Changing a nanobody against a ribonuclease P protein

The starting design was a 122-residue nanobody that sat with all three CDR loops against the ribonuclease P protein component of Desulforamulus reducens. All structures and binding effects described here were computed, not measured.

Target sequence: MKKFVSLKKNSDFRNVYRFGVSAANRYLVLYKFPNKGLGRRFGFSISKKVGKAVCRNRLRRILKELCRFHLDRFSDDCDFVFIVRQTSSDQDFHQMEKHMWHVWGKLNKQEKN

Starting nanobody: EVQLVESGGGVVQPGGSLRLSCAASGFTIIIYDLYWYRQAAGIERELIASIDFDGNTKYVDSVKGRFTISRDNSENTMYLQMNSLRAEDTGLYYCASINYLLGDGSDTEEYWGQGTLVTVSS

Computed backbone of the complex, before any changes:
């Protein structure tokens, strides 16, 4: 629990969007930004155009659980922000898991050094 | 530094076409909703077209069927293809980029360009 930290401040989201690296697929955009020793932090942004509050909260909860269960797969001391695209509105847990790993894989290939 | 720079404006005859570009620097447009506004002399700036970050488009009735908004996230650029131009399309055209994904939506991040002039005259 204590190792999973949510981003809340708009300035933190802004920094990630401005300075982070990103990858996208049809369902998700994923940003990653090194945060100078603040541990792993996660943000989940879902536009109102994706659906009603119940739908948006469900998708947010799915992504939170996936990140919490797989915490060690995310680089320490980085901020990660998932942006959920409109196409995700009817996707279930297992479909979202597949989409998350696909976009995660795209991001990590871009950072291969 | 964040900038939006419009280009592609000019003088064209009625029935002609122009393609406007809006190039972003200092941020990536992929999560931003993008907008074209225009302002004719003596009139308030009006929204004419939008494209959200998922690619859904909207147009005001006066340009629907004649104008096409598009985005190219890999080039960090938005476009407005304007066909069948009319005299009433004359004005200063602005692009805007708005991010609604900050926190609970009570705060937004928006950037504006300086405008590019379109003149439709015979």
């Amino acid at each position: 629990m204590k190792k999973f930290v949510s981003l809340k401040k708009n300035s933190d989201f802004r920094n990630v969007y401005r300075f982070g690296v990103s990858a996208a697929n049809r369902y998700l955009v994923l940003y990653k930004f090194p945060n100078k020793g603040l541990g792993r932090r996660f943000g989940f942004s879902i536009s109102k155009k994706v659906g009603k509050a119940v739908c948006r909260n469900r998708l947010r909860r799915i992504l939170k659980e996936l990140c919490r269960f797989h915490l060690d797969r995310f680089s320490d001391d980085c901020d990660f922000v998932f942006i959920v695209r409109q196409t995700s509105s009817d996707q279930d847990f297992h479909q979202m898991e597949k989409h998350m790993w696909h976009v995660w894989g795209k991001l990590n290939k871009q950072e291969k050094n | 530094e964040v900038q939006l720079v419009e280009s592609g404006g000019g003088v064209v005859q009625p029935g002609g076409s122009l393609r406007l570009s809006c190039a972003a620097s200092g941020f990536t447009i992929i999560i931003y909703d993008l907008y074209w506004y225009r302002q004719a002399a003596g009139i308030e700036r009006e929204l004419i077209a939008s494209i959200d970050f998922d690619g859904n488009t909207k147009y005001v009735d006066s340009v629907k069927g004649r104008f096409t908004i598009s985005r190219d996230n890999s080039e960090n650029t938005m476009y407005l293809q304007m066909n069948s131009l009319r005299a009433e399309d004359t004005g200063l055209y602005y692009c805007a980029s708005i991010n609604y994904l900050l926190g609970d939506g009570s705060d937004t991040e928006e950037y504006w360009g300086q405008g590019t002039l379109v003149t439709v005259s015979s």

Residues are numbered sequentially along each chain, not by an antibody scheme. In CDR1, Ile31 nestled among target Tyr17, Val29, Tyr31 and Ile83, while Thr28 and the Gly26 backbone hydrogen-bonded to target Tyr31 and Arg18, respectively. In CDR3, Leu101 lay against target Ser45, Ser47 and Ile83, and Leu102 against the target helix bearing Asn10 and Arg14. Salt bridges joined binder Asp33 and Asp52 to target Lys49, binder Asp54 to target Arg85, and binder Glu109 to target Arg14. Each mutant was made from, and compared with, the best design up to that point, called the parent.

1. The first mutant, Y100H, L102T and T108Q, was inferior by the score. Of the replaced residues only Leu102 had held a steady contact, with target Asn10 and Arg14. Shortening it may have mattered, but the mutant had no reliable pose, so the cause stayed open.

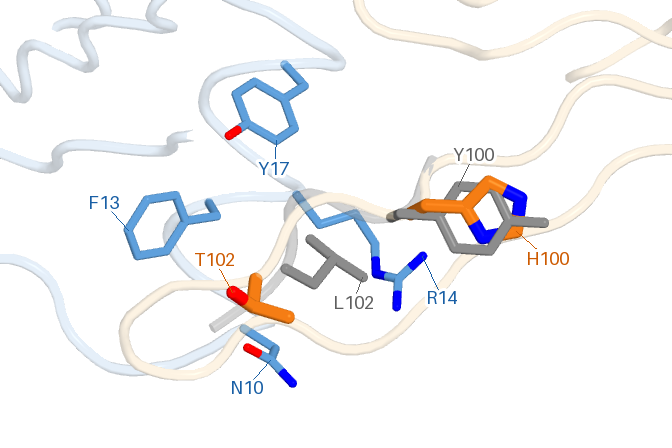
L102T and Y100H laid onto the parent's pose, with old side chains gray, new ones orange, and target Asn10, Phe13, Arg14 and Tyr17 blue. Throughout, dashed lines are the polar contacts of just the one model drawn; the discussion ignores those that don't recur across predictions.

2. With D52R, N99T and L102N, predicted affinity was far lower. Arginine put a positive charge where Asp52 had paired with target Lys49, a plausible source of repulsion. The other changes altered residues resting on the target's Asn10, Arg14 and Tyr17, and no dependable pose emerged to separate the effects.

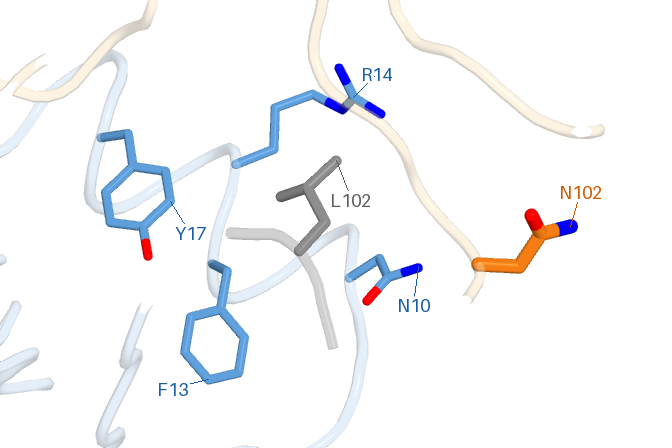
L102N overlaid on the parent's pose, beside target Asn10, Arg14 and Tyr17.

3. I30W, F53H and D54T together were computed to be highly unfavorable. Ile30 had touched target Val29, while Phe53 and Asp54 had both held target Arg85. The mutant could not be placed with confidence; threonine cannot form the salt bridge, and tryptophan may have been too bulky.

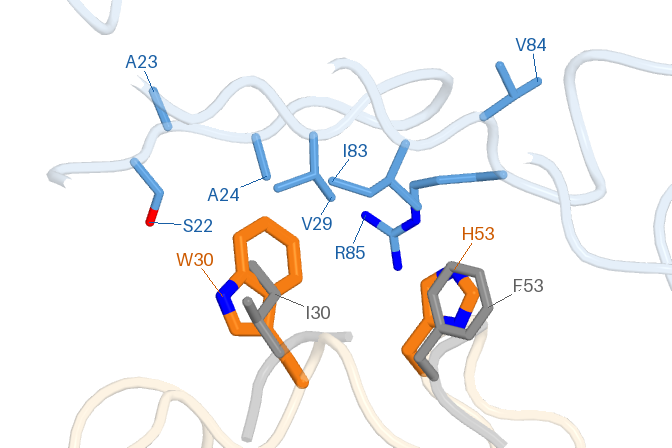
F53H and I30W on the parent's pose, near target Val29, Ile83 and Arg85.

4. The combination F53M, Y100H and E109G was predicted to be helpful, and this mutant became the parent. Met53 kept the backbone hydrogen bond to target Arg85, His100 grazed target Lys48, and Gly109 gave up the bridge to target Arg14. The unchanged Leu102 now lay against target Lys48 and Arg56, pairing its backbone with that of target Ile46. This new hold may have outweighed the losses, which included binder Asp33's bridge and binder Asp107's hydrogen bond, but no single change could be credited.

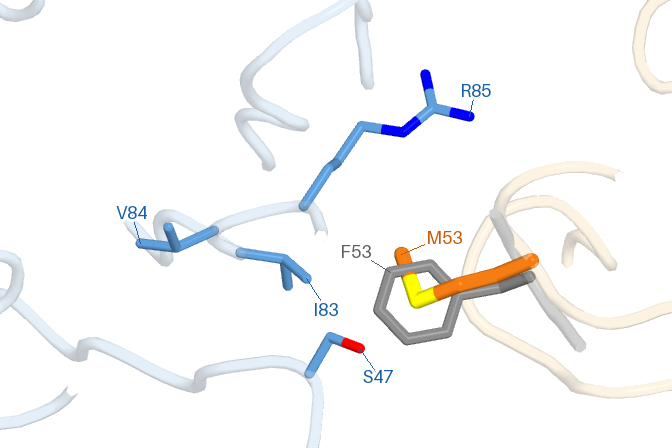
F53M with target Ser47, Ile83, Val84 and Arg85.

5. N99L, L102Y and T108Q were expected to enhance affinity, and all were carried forward. Leu99 settled onto target Tyr17, which the parent's asparagine had only brushed. Tyr102 preserved the leucine's contacts. Gln108, longer than the unengaged threonine, reached target Arg14 and Tyr17 and hydrogen-bonded to the target's Asn10 backbone. His100 gained a backbone pairing with target Lys48, though Leu101 left target Ser47. CDR3 thus seemed better attached to both helix and strand.

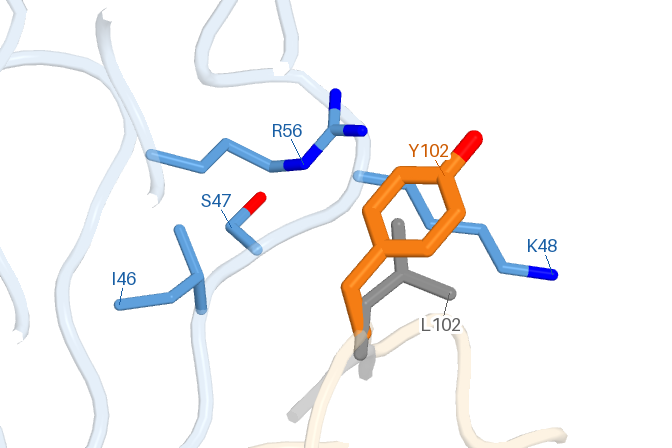
L102Y with target Ile46, Ser47, Lys48 and Arg56.

6. The mutant carrying M53W, L101M and D104M was far inferior by the score. In the parent, Met53 had held target Arg85, Leu101 had covered target Ser45, Ile46 and Ile83, and Asp104 had engaged target Phe13 and Ser45. Disturbing them all left no trustworthy pose and no way to assign blame.

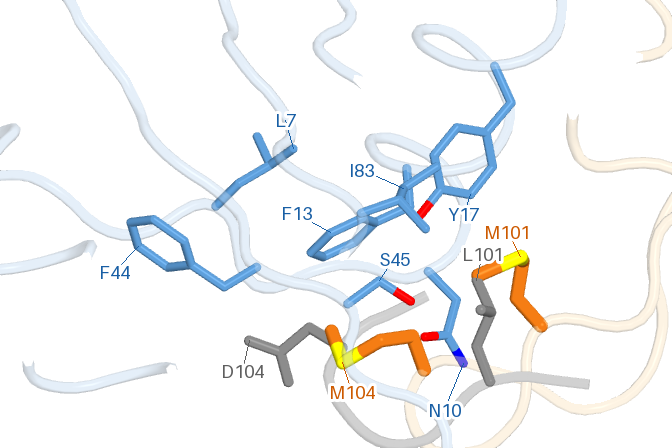
D104M and L101M near target Phe13, Phe44, Ser45 and Ile83.

7. M53H, D54F and L101D were predicted to be very harmful. Phenylalanine removed the charge that had paired with target Arg85, and aspartate put a charge where Leu101 had met the nonpolar target residues Ile46 and Ile83. Either could have been costly, although the mutant's placement was uncertain.

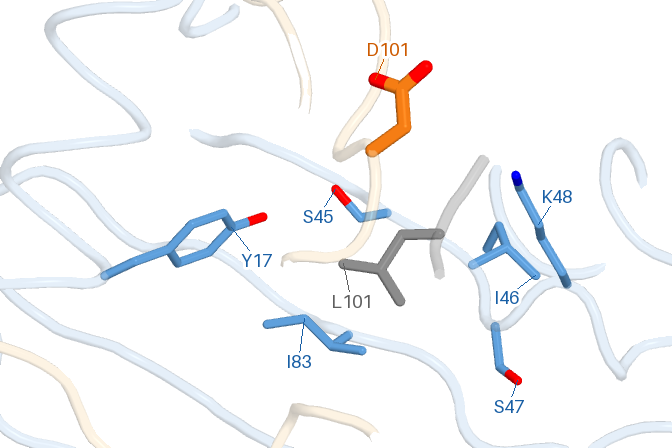
L101D superimposed on the parent's pose, by target Ser45, Ile46 and Ile83.

8. For Y102L with Y111E, predicted affinity was much lower. The nanobody shifted, and Leu102 only skimmed the target helix, away from the tyrosine's site at target Ile46, Lys48 and Arg56. Glu111 found no steady partner, and backbone bonds to target Arg18 and Lys48 disappeared. Leucine had occupied that site in mutant 4, so its behavior apparently depended on the surrounding sequence.

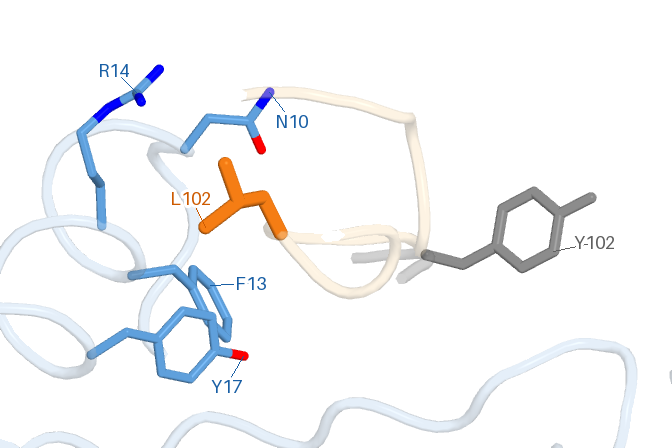
Y102L near target Asn10, Phe13 and Arg14, with the parent laid onto the mutant's pose.

9. Pairing L101F with Y102L was computed to be strongly unfavorable. The pose moved again: Phe101 lay on target Ser45, Ser47 and Ile83, while Leu102 went to target Arg14 and Tyr17, abandoning its backbone bond. Binder Val2 and Gly26 both released target Arg18, suggesting that a CDR3 rearrangement could be felt across the interface.

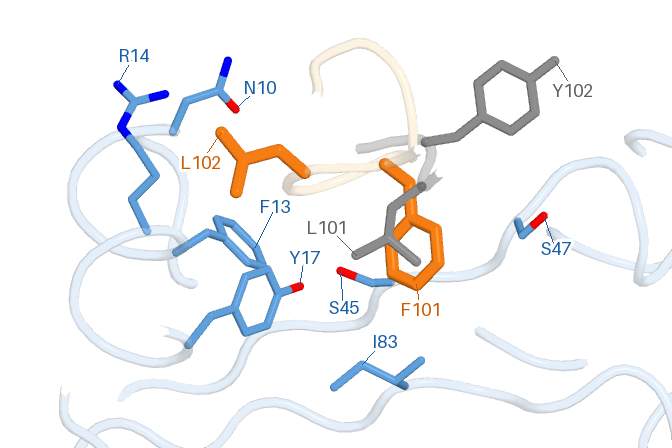
Y102L and L101F near target Arg14, Tyr17, Ser45 and Ile83, with the parent laid onto the mutant's pose.

10. H100Y, L101F and Y102G were expected to reduce affinity greatly. This stretch had paired its backbone with target Ile46 and Lys48. Glycine removed a packing side chain and probably loosened the loop, but no credible pose was available to check that.

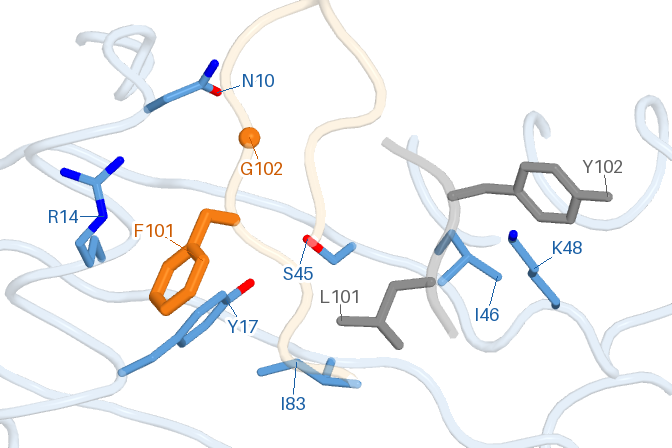
Y102G and L101F on the parent's pose, with target Ser45, Ile46, Lys48 and Ile83.

11. The single change L101I was predicted to be very harmful. Ile101 touched target Tyr17 and Ser45 but no longer target Ile46 or Ile83. Its neighbors suffered too: His100 and Asp104 lost backbone hydrogen bonds, and Tyr102 came off target Arg56. Isoleucine matches leucine in size but branches closer to the backbone, so shape seemed to matter here beyond hydrophobicity.

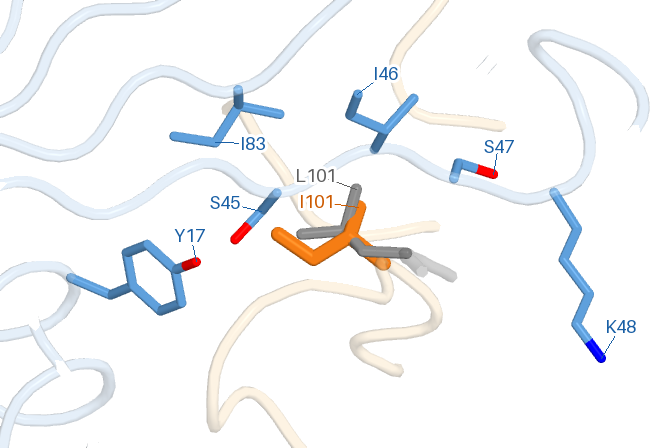
L101I among target Tyr17, Ser45, Ile46 and Ile83.

12. With Y102M, G105D and Y111L, the mutant was markedly inferior by the score. Tyr102 had rested on target Lys48 and Arg56, whereas Gly105 and Tyr111 had made only glancing contacts. Aspartate may have crowded the space by target Phe13 and Tyr17, though the pose was too uncertain to tell.

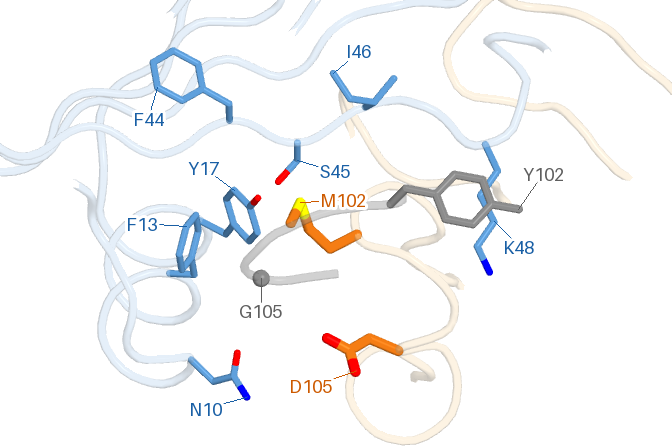
Y102M and G105D overlaid on the parent's pose, near target Phe13, Tyr17, Ile46 and Lys48.

13. Y102N alone gave far lower predicted affinity. Asn102 retained the backbone bond to target Ile46 and contact with target Lys48, but did not reach target Arg56. Binder Gly26 and His100 lost their backbone bonds and Asp104 left target Phe13, although Asp33 regained its bridge to target Lys49. The side chain evidently mattered, perhaps because a polar amide supported the loop poorly.

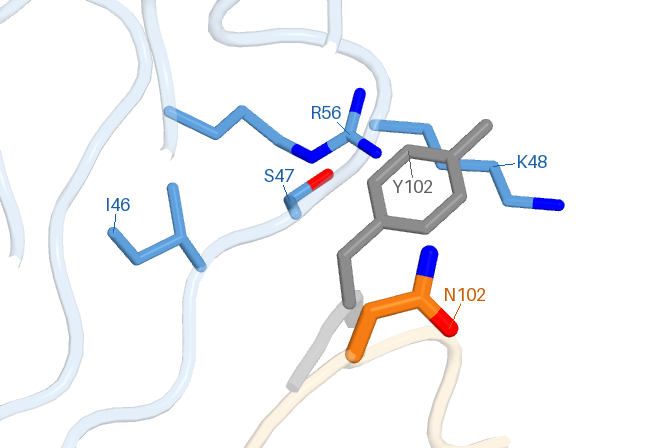
Y102N beside target Ile46, Lys48 and Arg56.

14. F27W, D54H and Q108D were computed to be very unfavorable, and no reliable pose was found. Phe27 had been only lightly engaged. Histidine replaced the acidic partner of target Arg85, and aspartate was probably too short to reproduce Gln108's contacts along the target helix.

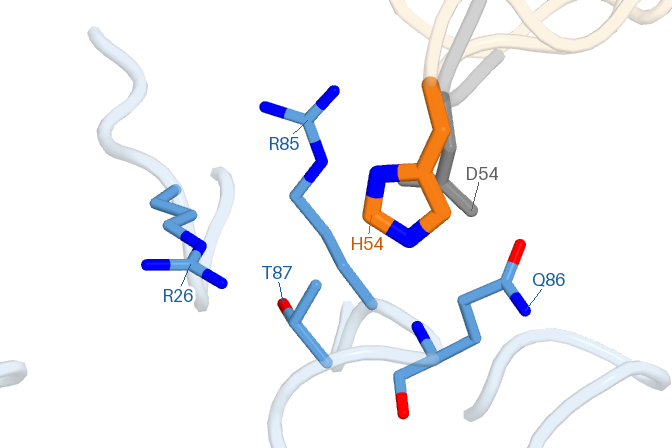
D54H on the parent's pose, near target Arg26, Arg85 and Gln86.

15. The lone change T28S was superior by the score and passed into the parent. Ser28 lost the threonine's hydrogen bond to target Tyr31 and merely brushed that residue and target Tyr17. Elsewhere, the Gly105 backbone gained a bond to target Asn10. These contacts did not readily explain the gain.

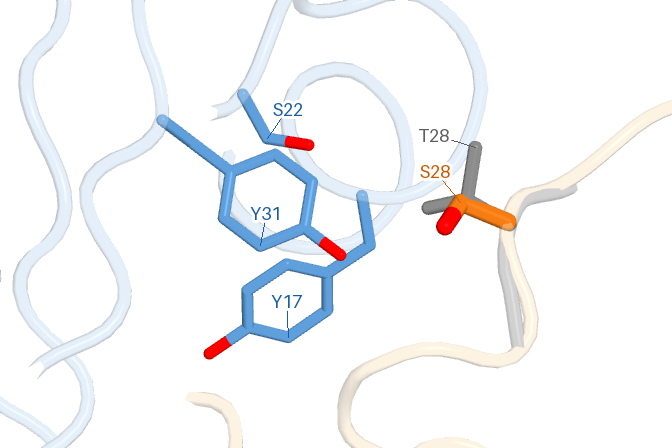
T28S with target Tyr17, Ser22 and Tyr31.

16. L34M with Y102T was expected to reduce affinity. Neither residue at binder position 34 made steady contact. Thr102 kept the tyrosine's interactions and added packing against target Ile46, but Gly26 lost its bond to target Arg18 and His100 its packing against target Lys48. Either change could have caused those losses.

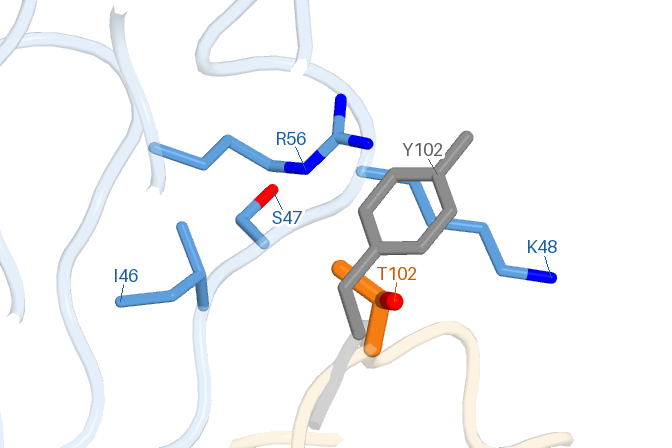
Y102T beside target Ile46, Lys48 and Arg56.

17. Predicted affinity was much lower for G26A, D52L and Q108R. The replaced residues had bonded to target Arg18, Lys49 and Asn10, respectively. The mutant found no convincing pose; losing a salt bridge and bringing a positive charge near target Arg14 were both plausible reasons.

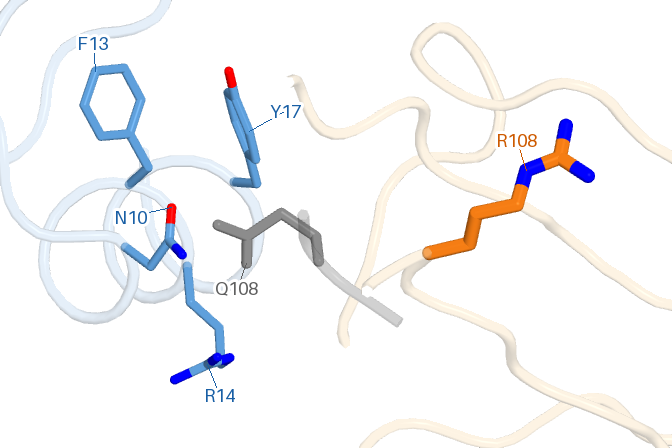
Q108R laid onto the parent's pose, by target Asn10, Arg14 and Tyr17.

18. L99F, H100E and G103W were predicted to be severely harmful. Leu99 had fitted against target Tyr17, His100 had held target Lys48, and Gly103 had just reached target Arg60. Large rings may have overfilled the loop, even with glutamate offered to a basic surface, but the pose remained unresolved.

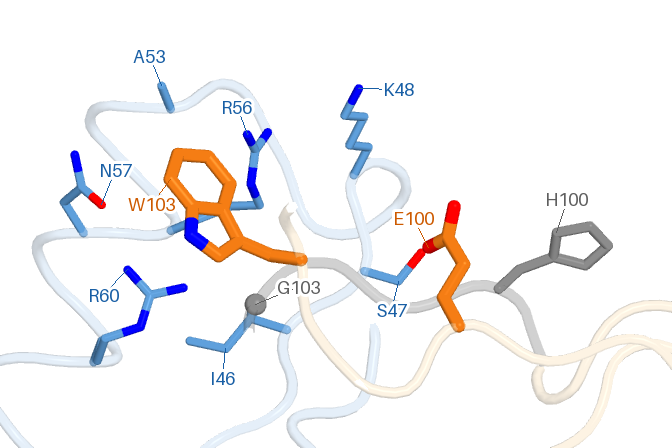
G103W and H100E near target Ile46, Lys48, Arg56 and Arg60.

19. I98R with Y102T was computed to be favorable, and both were kept. Arg98, like isoleucine, had no steady target contact. Thr102 retained the backbone pairing and lay against target Ile46 and Lys48, without target Arg56. His100, Leu101 and Asp104 gained contacts with target Lys49, Ser47 and Gly43, respectively, while Gly105 lost its hydrogen bond. Since Y102T had also appeared in mutant 16, the accompanying change seemed to decide the outcome, perhaps through loop shape.

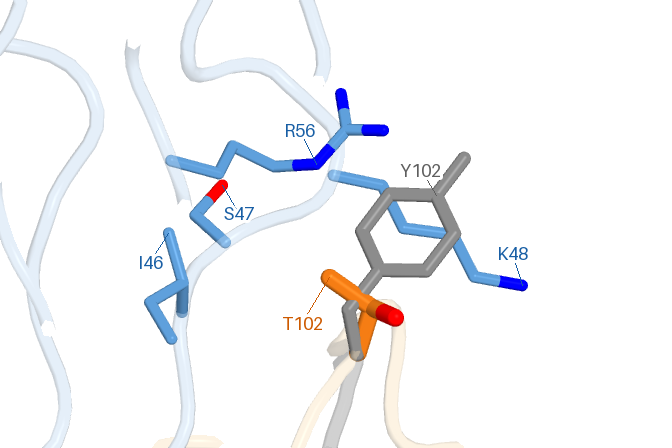
Y102T with target Ile46, Ser47, Lys48 and Arg56.

That last mutant was the best overall, far superior to the start by the score and with a confidently predicted interface. It carried T28S, F53M, I98R, N99L, Y100H, L102T, T108Q and E109G.

Final nanobody: EVQLVESGGGVVQPGGSLRLSCAASGFSIIIYDLYWYRQAAGIERELIASIDMDGNTKYVDSVKGRFTISRDNSENTMYLQMNSLRAEDTGLYYCASRLHLTGDGSDQGEYWGQGTLVTVSS

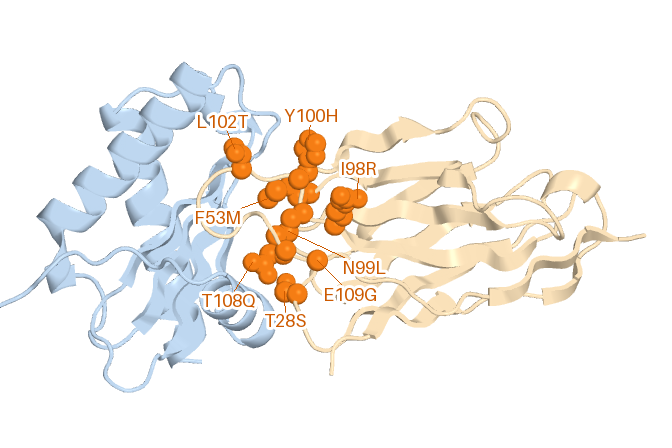
The whole final complex, with the target pale blue, the binder pale orange, and side chains differing from the start as orange spheres.

What, then, did this target want? The predictions favored a CDR3 running backbone to backbone along the target, with binder His100, Thr102 and Asp104 paired to target Lys48, Ile46 and Phe44. They favored leucine at binder position 101, where even isoleucine was costly, and tyrosine or, in a suitable background, threonine at 102, but not asparagine. Nonpolar Ile31 and Leu99 of the binder covered target Tyr17, binder Met53 lay on target Ile83 and Arg85, and the long, neutral Gln108 reached the target helix. Binder aspartates at 52, 54 and 104 met target Lys49, Arg85 and Arg60.

Mutants that removed those aspartates or introduced tryptophan into the loops all fared much worse, although always with other changes present. Overall, the predictions favored keeping acidic partners for those basic residues, and avoiding bulk or branching that could pull CDR3 off the target strand.